# Nanobody edits against a Burkholderiales nitric oxide synthase

The binder covers one face of a helix near the end of the target chain, together with the strand and loops beside it. Aromatic and other nonpolar side chains lie among charged ones on this surface. The target is nitric oxide synthase from Burkholderiales, possibly a single domain of it, and the binder is a nanobody. All structures and outcomes here are computed, and none has been tested in the laboratory.

Target sequence: MSTPSKLLILVGTMTNTAEYVAQAIEMDCADLVSSIEVRLMDGLGIQVFEEDALYVICTSTYGAGDVPDNARHLYESLASEPKYLGSVRYGVIALGDSVYPQTFCNGGLRFDERLADLGAVRIGEVFRHDASAGTEPEVVCTAWAREWLAFALNATT

Starting nanobody: QVQLQESGGGLVQAGGSLRLSCAASGRTSGISFMGWYRQAPGKERELVATILSVGLIIYADSVRGRFTIARDNAKNTVYLQMNSLNPEDTAVYYCNAKIIRRGSAGLDNYWGQGTQVTVSS

Backbone model:
Amino acid sequence: MSTPSKLLILVGTMTNTAEYVAQAIEMDCADLVSSIEVRLMDGLGIQVFEEDALYVICTSTYGAGDVPDNARHLYESLASEPKYLGSVRYGVIALGDSVYPQTFCNGGLRFDERLADLGAVRIGEVFRHDASAGTEPEVVCTAWAREWLAFALNATT
Amino acid sequence: QVQLQESGGGLVQAGGSLRLSCAASGRTSGISFMGWYRQAPGKERELVATILSVGLIIYADSVRGRFTIARDNAKNTVYLQMNSLNPEDTAVYYCNAKIIRRGSAGLDNYWGQGTQVTVSS
Repeated sequence: MSTPSKLLILVGTMTNTAEYVAQAIEMDCADLVSSIEVRLMDGLGIQVFEEDALYVICTSTYGAGDVPDNARHLYESLASEPKYLGSVRYGVIALGDSVYPQTFCNGGLRFDERLADLGAVRIGEVFRHDASAGTEPEVVCTAWAREWLAFALNATT
Repeated sequence: QVQLQESGGGLVQAGGSLRLSCAASGRTSGISFMGWYRQAPGKERELVATILSVGLIIYADSVRGRFTIARDNAKNTVYLQMNSLNPEDTAVYYCNAKIIRRGSAGLDNYWGQGTQVTVSS
């Protein structure tokens, strides 16, 4: 039962913020794990969860609380082509803006719901970043991700 | 380089409560994990609860709903409120702090001396 040596960050984004967050995590956490890959969700399906990796879902929220356009195919595949994901361990970075309180961070929350329904195990809570908080998402998300990753890599001991 | 001072252990009747405290001193910048492990006679040391500086919390299944961990980052202190204690909770409780290494994989661990918790029936 080896701990995965790879972190796979799956990125849903409309304006590149989630991608910049993921890239900052890749740079800061490179010393914690053998491999970190930032992968945009464009064209991905549920099969992405077959890799031997820890996963982070890093996604923004679009419009009325929807997933970003590039995340839609993956998101829909979790409902239309379901498979058991019981070996999947993941975290969620949900970007949102509290100016839209009804839909705050719903892009990330929608992914979390579907992954949990398929038996995937979230490590920790969904991390929410509020665009209106006046904090830089790259800084706060990287601080969270470093501690999250250290915990996830050592949780089996 | 990090010293941990525990307090709050003792003898309590089943169903009772205790509150453990642990203060960190020395080179405390960079402490990420603070938490509690316990070791009962004849058993291996096990995680009870841990809290990270960013607020992530994990509990062992055996204590979930009964124990509450809290942390004061300004005081470098972690607390464990233990409610509804039963004899199976009898153990030496150890404070633990971890620093995430830079430049290599792994964690630097620091341990307290341990404090005895005894739950009588």

Residues are numbered sequentially along each chain, without an antibody numbering scheme. Each variant is made from the best design so far and compared with it.

## L52I

L52I, in CDR2, is predicted to bind much more weakly than the starting design. The binder's Leu52 rests against target Glu147, whereas the isoleucine variant cannot be placed reliably on the target. Isoleucine is the same size but branches next to the backbone, which may fit this loop poorly.

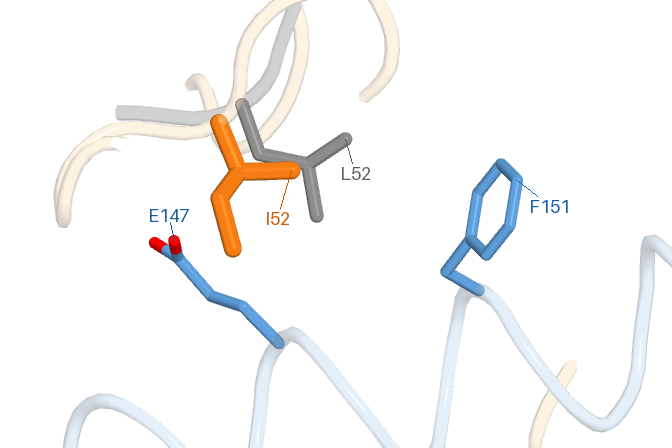
L52I beside target Glu147 and Phe151, with the old side chain in gray, the new one in orange and target residues in blue. Throughout, dashed lines are the polar contacts of just the one model drawn; the text follows the consensus of the predictions, so the two can differ.

## I100L

Predicted affinity is far lower with I100L, in CDR3. The binder's Ile100 lies across Arg146, Glu147 and Ala150 of the target helix, and with leucine the binding arrangement becomes uncertain. Both side chains are nonpolar, so shape probably matters here.

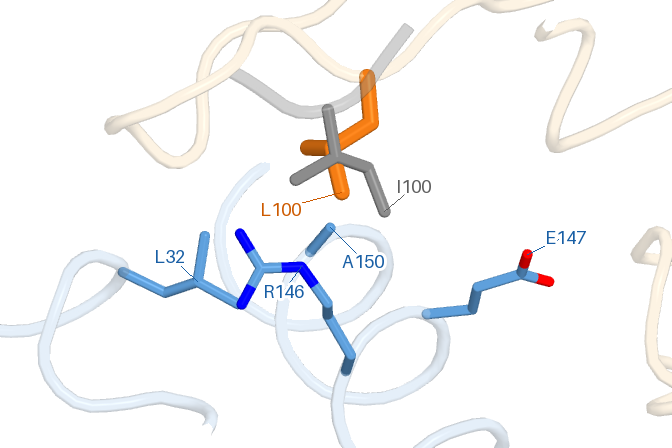
I100L with target Leu32, Arg146, Glu147 and Ala150.

## R102Q

The CDR3 edit R102Q is computed to be strongly unfavorable. Binder Arg102 forms a salt bridge with target Asp28 and lies against target Arg146, despite their like charges. Neutral glutamine would remove both the repulsion and the salt bridge. The loss may outweigh the relief, although the variant gives no dependable complex to inspect.

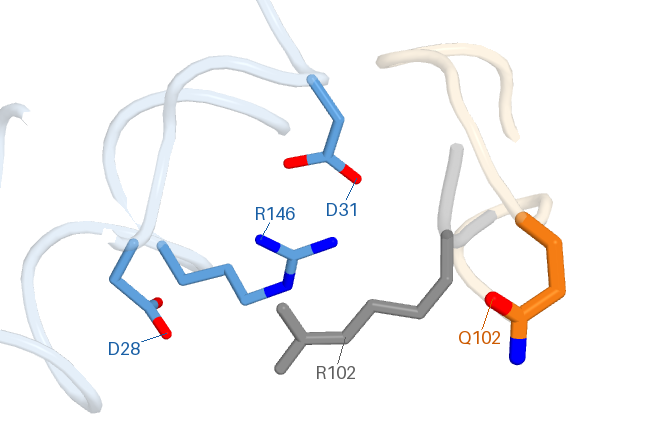
R102Q near target Asp28, Asp31 and Arg146.

## L107F

With L107F, also in CDR3, the nanobody is predicted to bind far more weakly. Its Leu107 contacts target Asn154 at the end of the helix, but the contacts of phenylalanine cannot be assigned with confidence. A rigid, larger ring may be hard to accommodate.

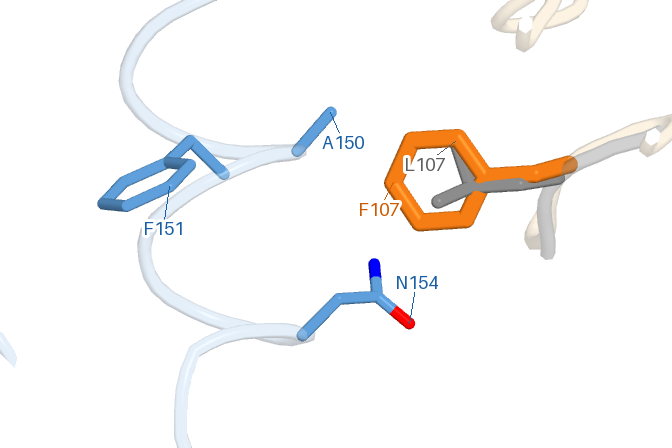
L107F laid onto the earlier design's pose, with target Ala150, Phe151 and Asn154.

## T50F

T50F, in CDR2, gives much lower predicted affinity. Binder Thr50 only grazes target Phe151. An aromatic ring could in principle extend that contact, yet the variant has no well-defined position on the target, which suggests there is too little room.

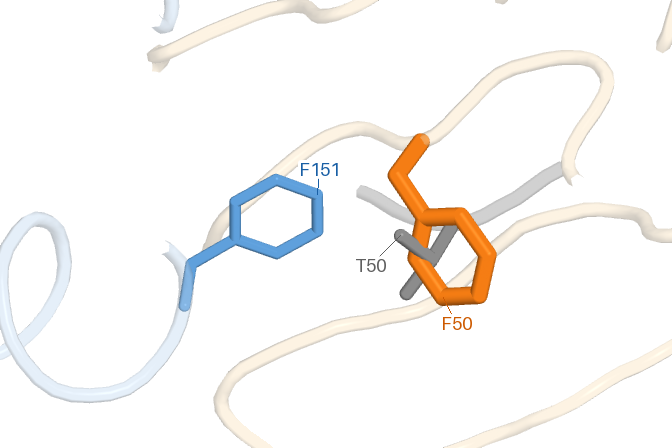
T50F next to target Phe151.

## I100E

I100E is computed to be highly unfavorable. It replaces the binder isoleucine that covers target Arg146, Glu147 and Ala150, and the modelled complex becomes unreliable. Glutamate could pair with Arg146, but it would also give up nonpolar contact and bring negative charge close to Glu147, plausibly the greater cost.

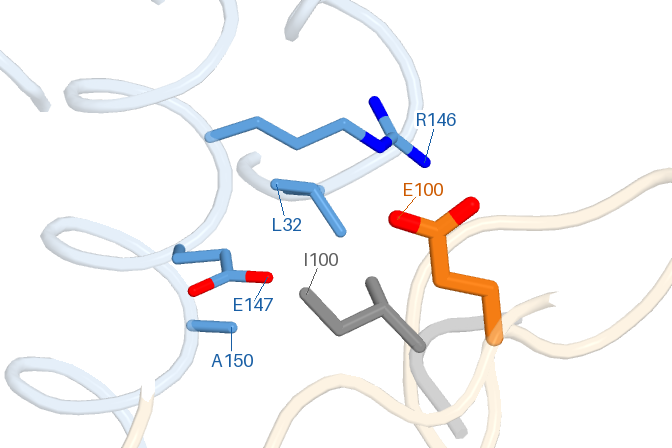
I100E superimposed on the earlier design's pose, with target Leu32, Arg146, Glu147 and Ala150.

## F33M

The CDR1 variant F33M is predicted to bind more weakly. Binder Phe33 sits against target Ala150 and Phe151, and with methionine the nanobody's placement is unclear. In this setting, the ring may give support that a flexible chain does not. The starting sequence remains the best design so far.

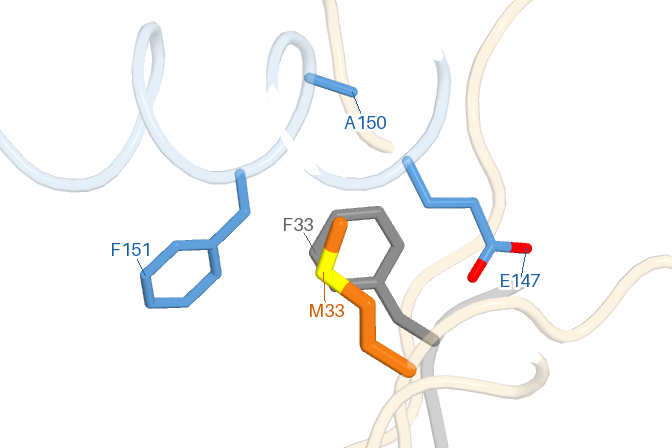
F33M with target Glu147, Ala150 and Phe151.

## I57G

The CDR2 variant I57G is predicted to bind more tightly and becomes the best design so far. Binder Ile57 has no consistent contact with the target, and Gly57 only brushes target Gly124 and Glu125.

Most of the change lies elsewhere. The binder gains contacts from Phe33 to target Glu147, from Thr50 to target Phe151 and from Leu56 to target Phe127. Meanwhile Phe33 leaves target Ala150, and the binder's Ser32 and Val54 backbone lose their hydrogen bonds to Glu147. Glycine allows backbone angles that isoleucine resists, so it may let CDR2 settle differently against the target.

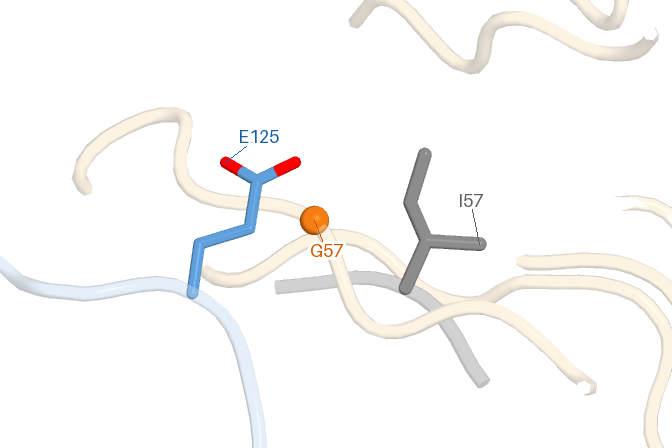
I57G beside target Glu125.

## F33M with Gly57 in place

Added to I57G, F33M is computed to be favorable and is carried forward. Binder Phe33 touches target Glu147 and Phe151 in this design, while Met33 keeps only Phe151. The binder's Leu52 now reaches target Trp144, its Leu107 reaches target Ala150, and its Gly57 backbone forms a hydrogen bond with target Glu125.

The same edit thus has opposite outcomes with and without Gly57. One interpretation is that the slimmer methionine helps only once CDR2 can adjust.

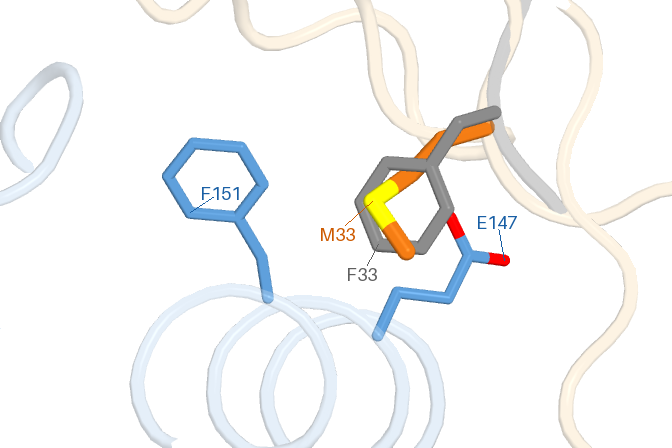
F33M with target Glu147 and Phe151.

## A105I

Predicted affinity is much lower after A105I, in CDR3. In the best design so far, binder Ala105 nestles against target Leu32 and Leu153 and makes a backbone hydrogen bond to target Asn154. No trustworthy arrangement emerges with isoleucine. The leucines offer a nonpolar site, but probably only enough space for a small side chain.

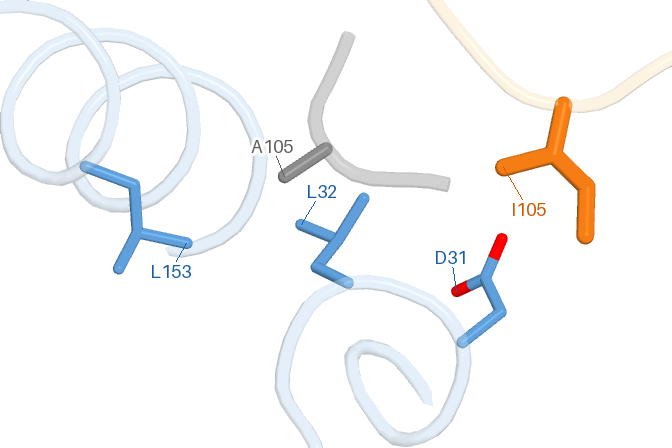
A105I overlaid on the earlier design's pose, with target Asp31, Leu32 and Leu153.

## V54Y

V54Y, in CDR2, is predicted to bind far more weakly. Binder Val54 fits against target Phe127, Ala143 and Trp144. Tyrosine contacts target Val140 instead, and a backbone hydrogen bond from binder Gly57 to target Glu125 disappears. The ring seems too large for the valine's site and may disturb the rest of the loop.

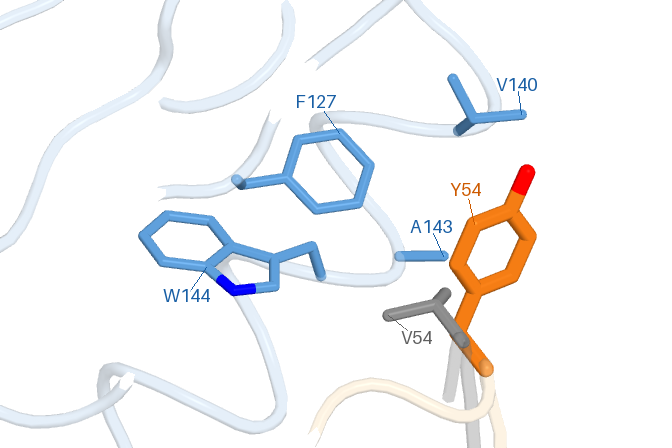
V54Y among target Phe127, Val140, Ala143 and Trp144.

## L107A

The edit L107A is computed to be very unfavorable. Binder Leu107 meets target Ala150 and Asn154, whereas alanine makes no lasting contact. The binder also loses backbone hydrogen bonding from Gly57 to target Glu125, and its Ala105 parts from target Leu153.

In exchange, binder Arg101 gains a backbone hydrogen bond to target Arg146, and binder Arg102 regains the starting design's salt bridge to target Asp28, again near the like charge of Arg146. These polar contacts apparently do not make up for the losses.

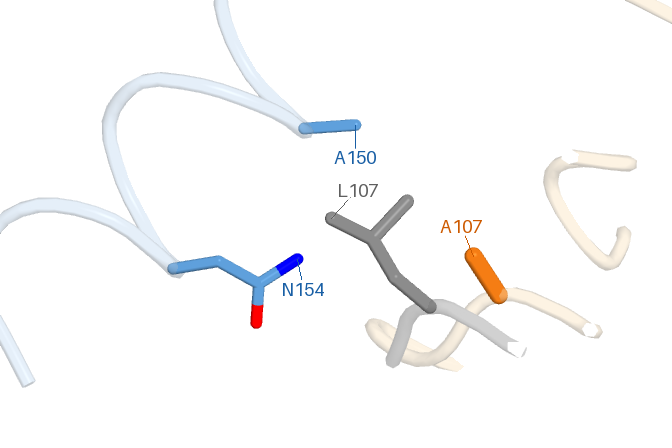
L107A with target Ala150 and Asn154.

## S32K

S32K, in CDR1, has far lower predicted affinity. Binder Ser32 lies against target Glu147, and the lysine variant's position on the target is uncertain. Although lysine complements glutamate in charge, its length may crowd a site where binder Ser53 already hydrogen-bonds to Glu147.

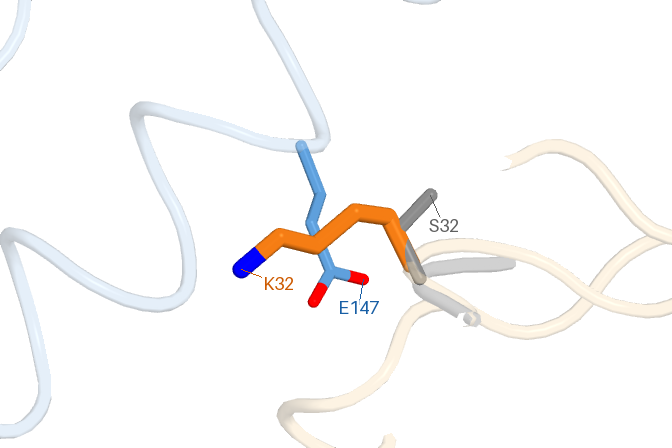
S32K laid onto the earlier design's pose, beside target Glu147.

## L107F with Met33 and Gly57 in place

On this background, L107F is again predicted to bind much more weakly. Binder Phe107 keeps the leucine's contacts with target Ala150 and Asn154 and adds target Phe151, so the contacts do not explain the result. Together with L107A, the phenylalanine variants suggest that this position prefers leucine's intermediate size and shape.

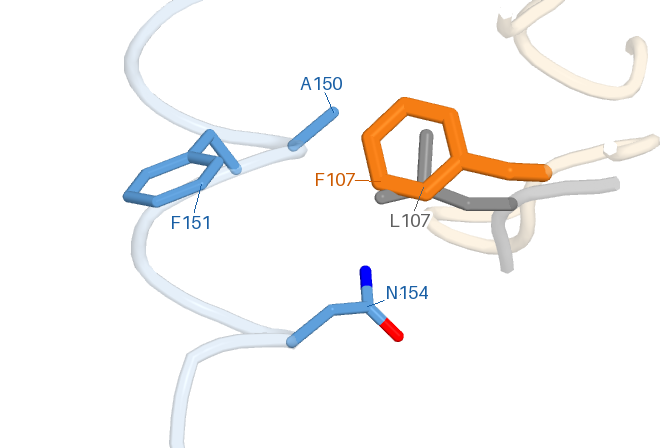
L107F with target Ala150, Phe151 and Asn154.

## L56V

Predicted affinity is higher with L56V, in CDR2, and the edit is kept. Binder Val56 touches target Glu125, Phe127 and Trp144, just as leucine does. Nearby, binder Tyr59 gains contact with Glu125, while binder Val54 leaves target Ala143. The shorter side chain may let this stretch lie more comfortably along the target, though the contacts alone do not establish that.

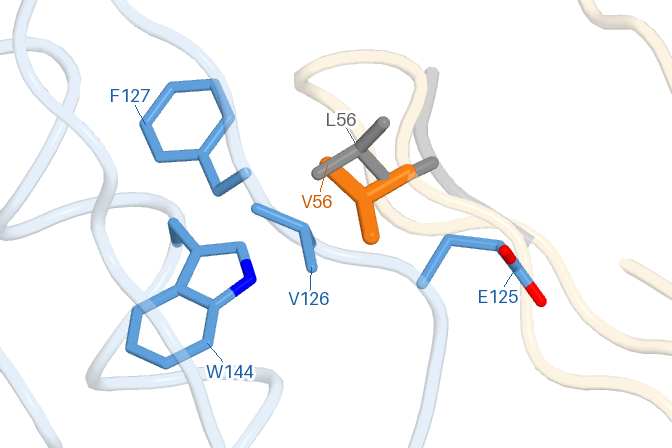
L56V with target Glu125, Val126, Phe127 and Trp144.

## L52I with Met33, Val56 and Gly57 in place

Here L52I is computed to be strongly unfavorable, as it is in the starting design. Leucine and isoleucine at this binder position both contact target Trp144, Glu147 and Trp148, so no change of partners accounts for the outcome. The repeated result suggests that the position of the branch matters.

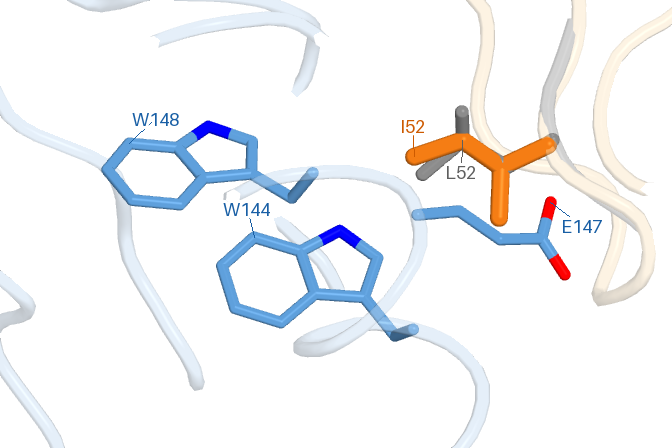
L52I against target Trp144, Glu147 and Trp148.

## F33M + L56V + I57G

The best design overall carries F33M + L56V + I57G. It is predicted to bind much more tightly than the starting nanobody, and its interface is modelled with confidence.

Final nanobody: QVQLQESGGGLVQAGGSLRLSCAASGRTSGISMMGWYRQAPGKERELVATILSVGVGIYADSVRGRFTIARDNAKNTVYLQMNSLNPEDTAVYYCNAKIIRRGSAGLDNYWGQGTQVTVSS

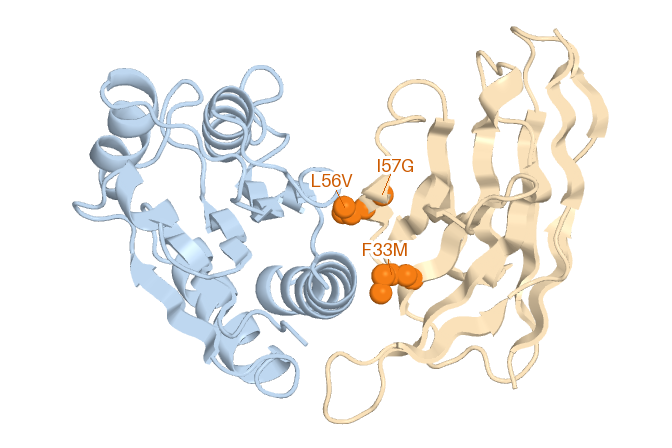
The whole final complex, with the target in pale blue, the binder in pale orange and the side chains that differ from the start as orange spheres.

## What the predictions favor on this target

The predictions favor mostly aliphatic side chains over the target's aromatic patch. In the binder's CDR2, Leu52 covers target Trp144 and Trp148, while the compact Val54 and Val56 meet target Phe127 and Trp144. Binder Met33, Leu47, Thr50 and Ile58 surround target Phe151, with methionine favored only after Gly57 is present. Polar anchoring comes from binder Ser53, hydrogen-bonded to target Glu147, and binder Gly57, paired backbone to backbone with target Glu125.

In CDR3, they favor Ile100 across the target helix, a small Ala105 against target Leu32 and Leu153, and Leu107 beside target Asn154. Binder Arg102 is preferred to glutamine in the starting design, although its salt bridge is absent from the final interface.

On the binder, the predictions argue against the aromatic rings tried at positions 50, 54 and 107, isoleucine at 105, alanine at 107, lysine at 32 and glutamate at 100. Even exchanging leucine and isoleucine at 52 or 100 greatly lowers predicted affinity, so this surface appears to select for side-chain shape as well as nonpolar character.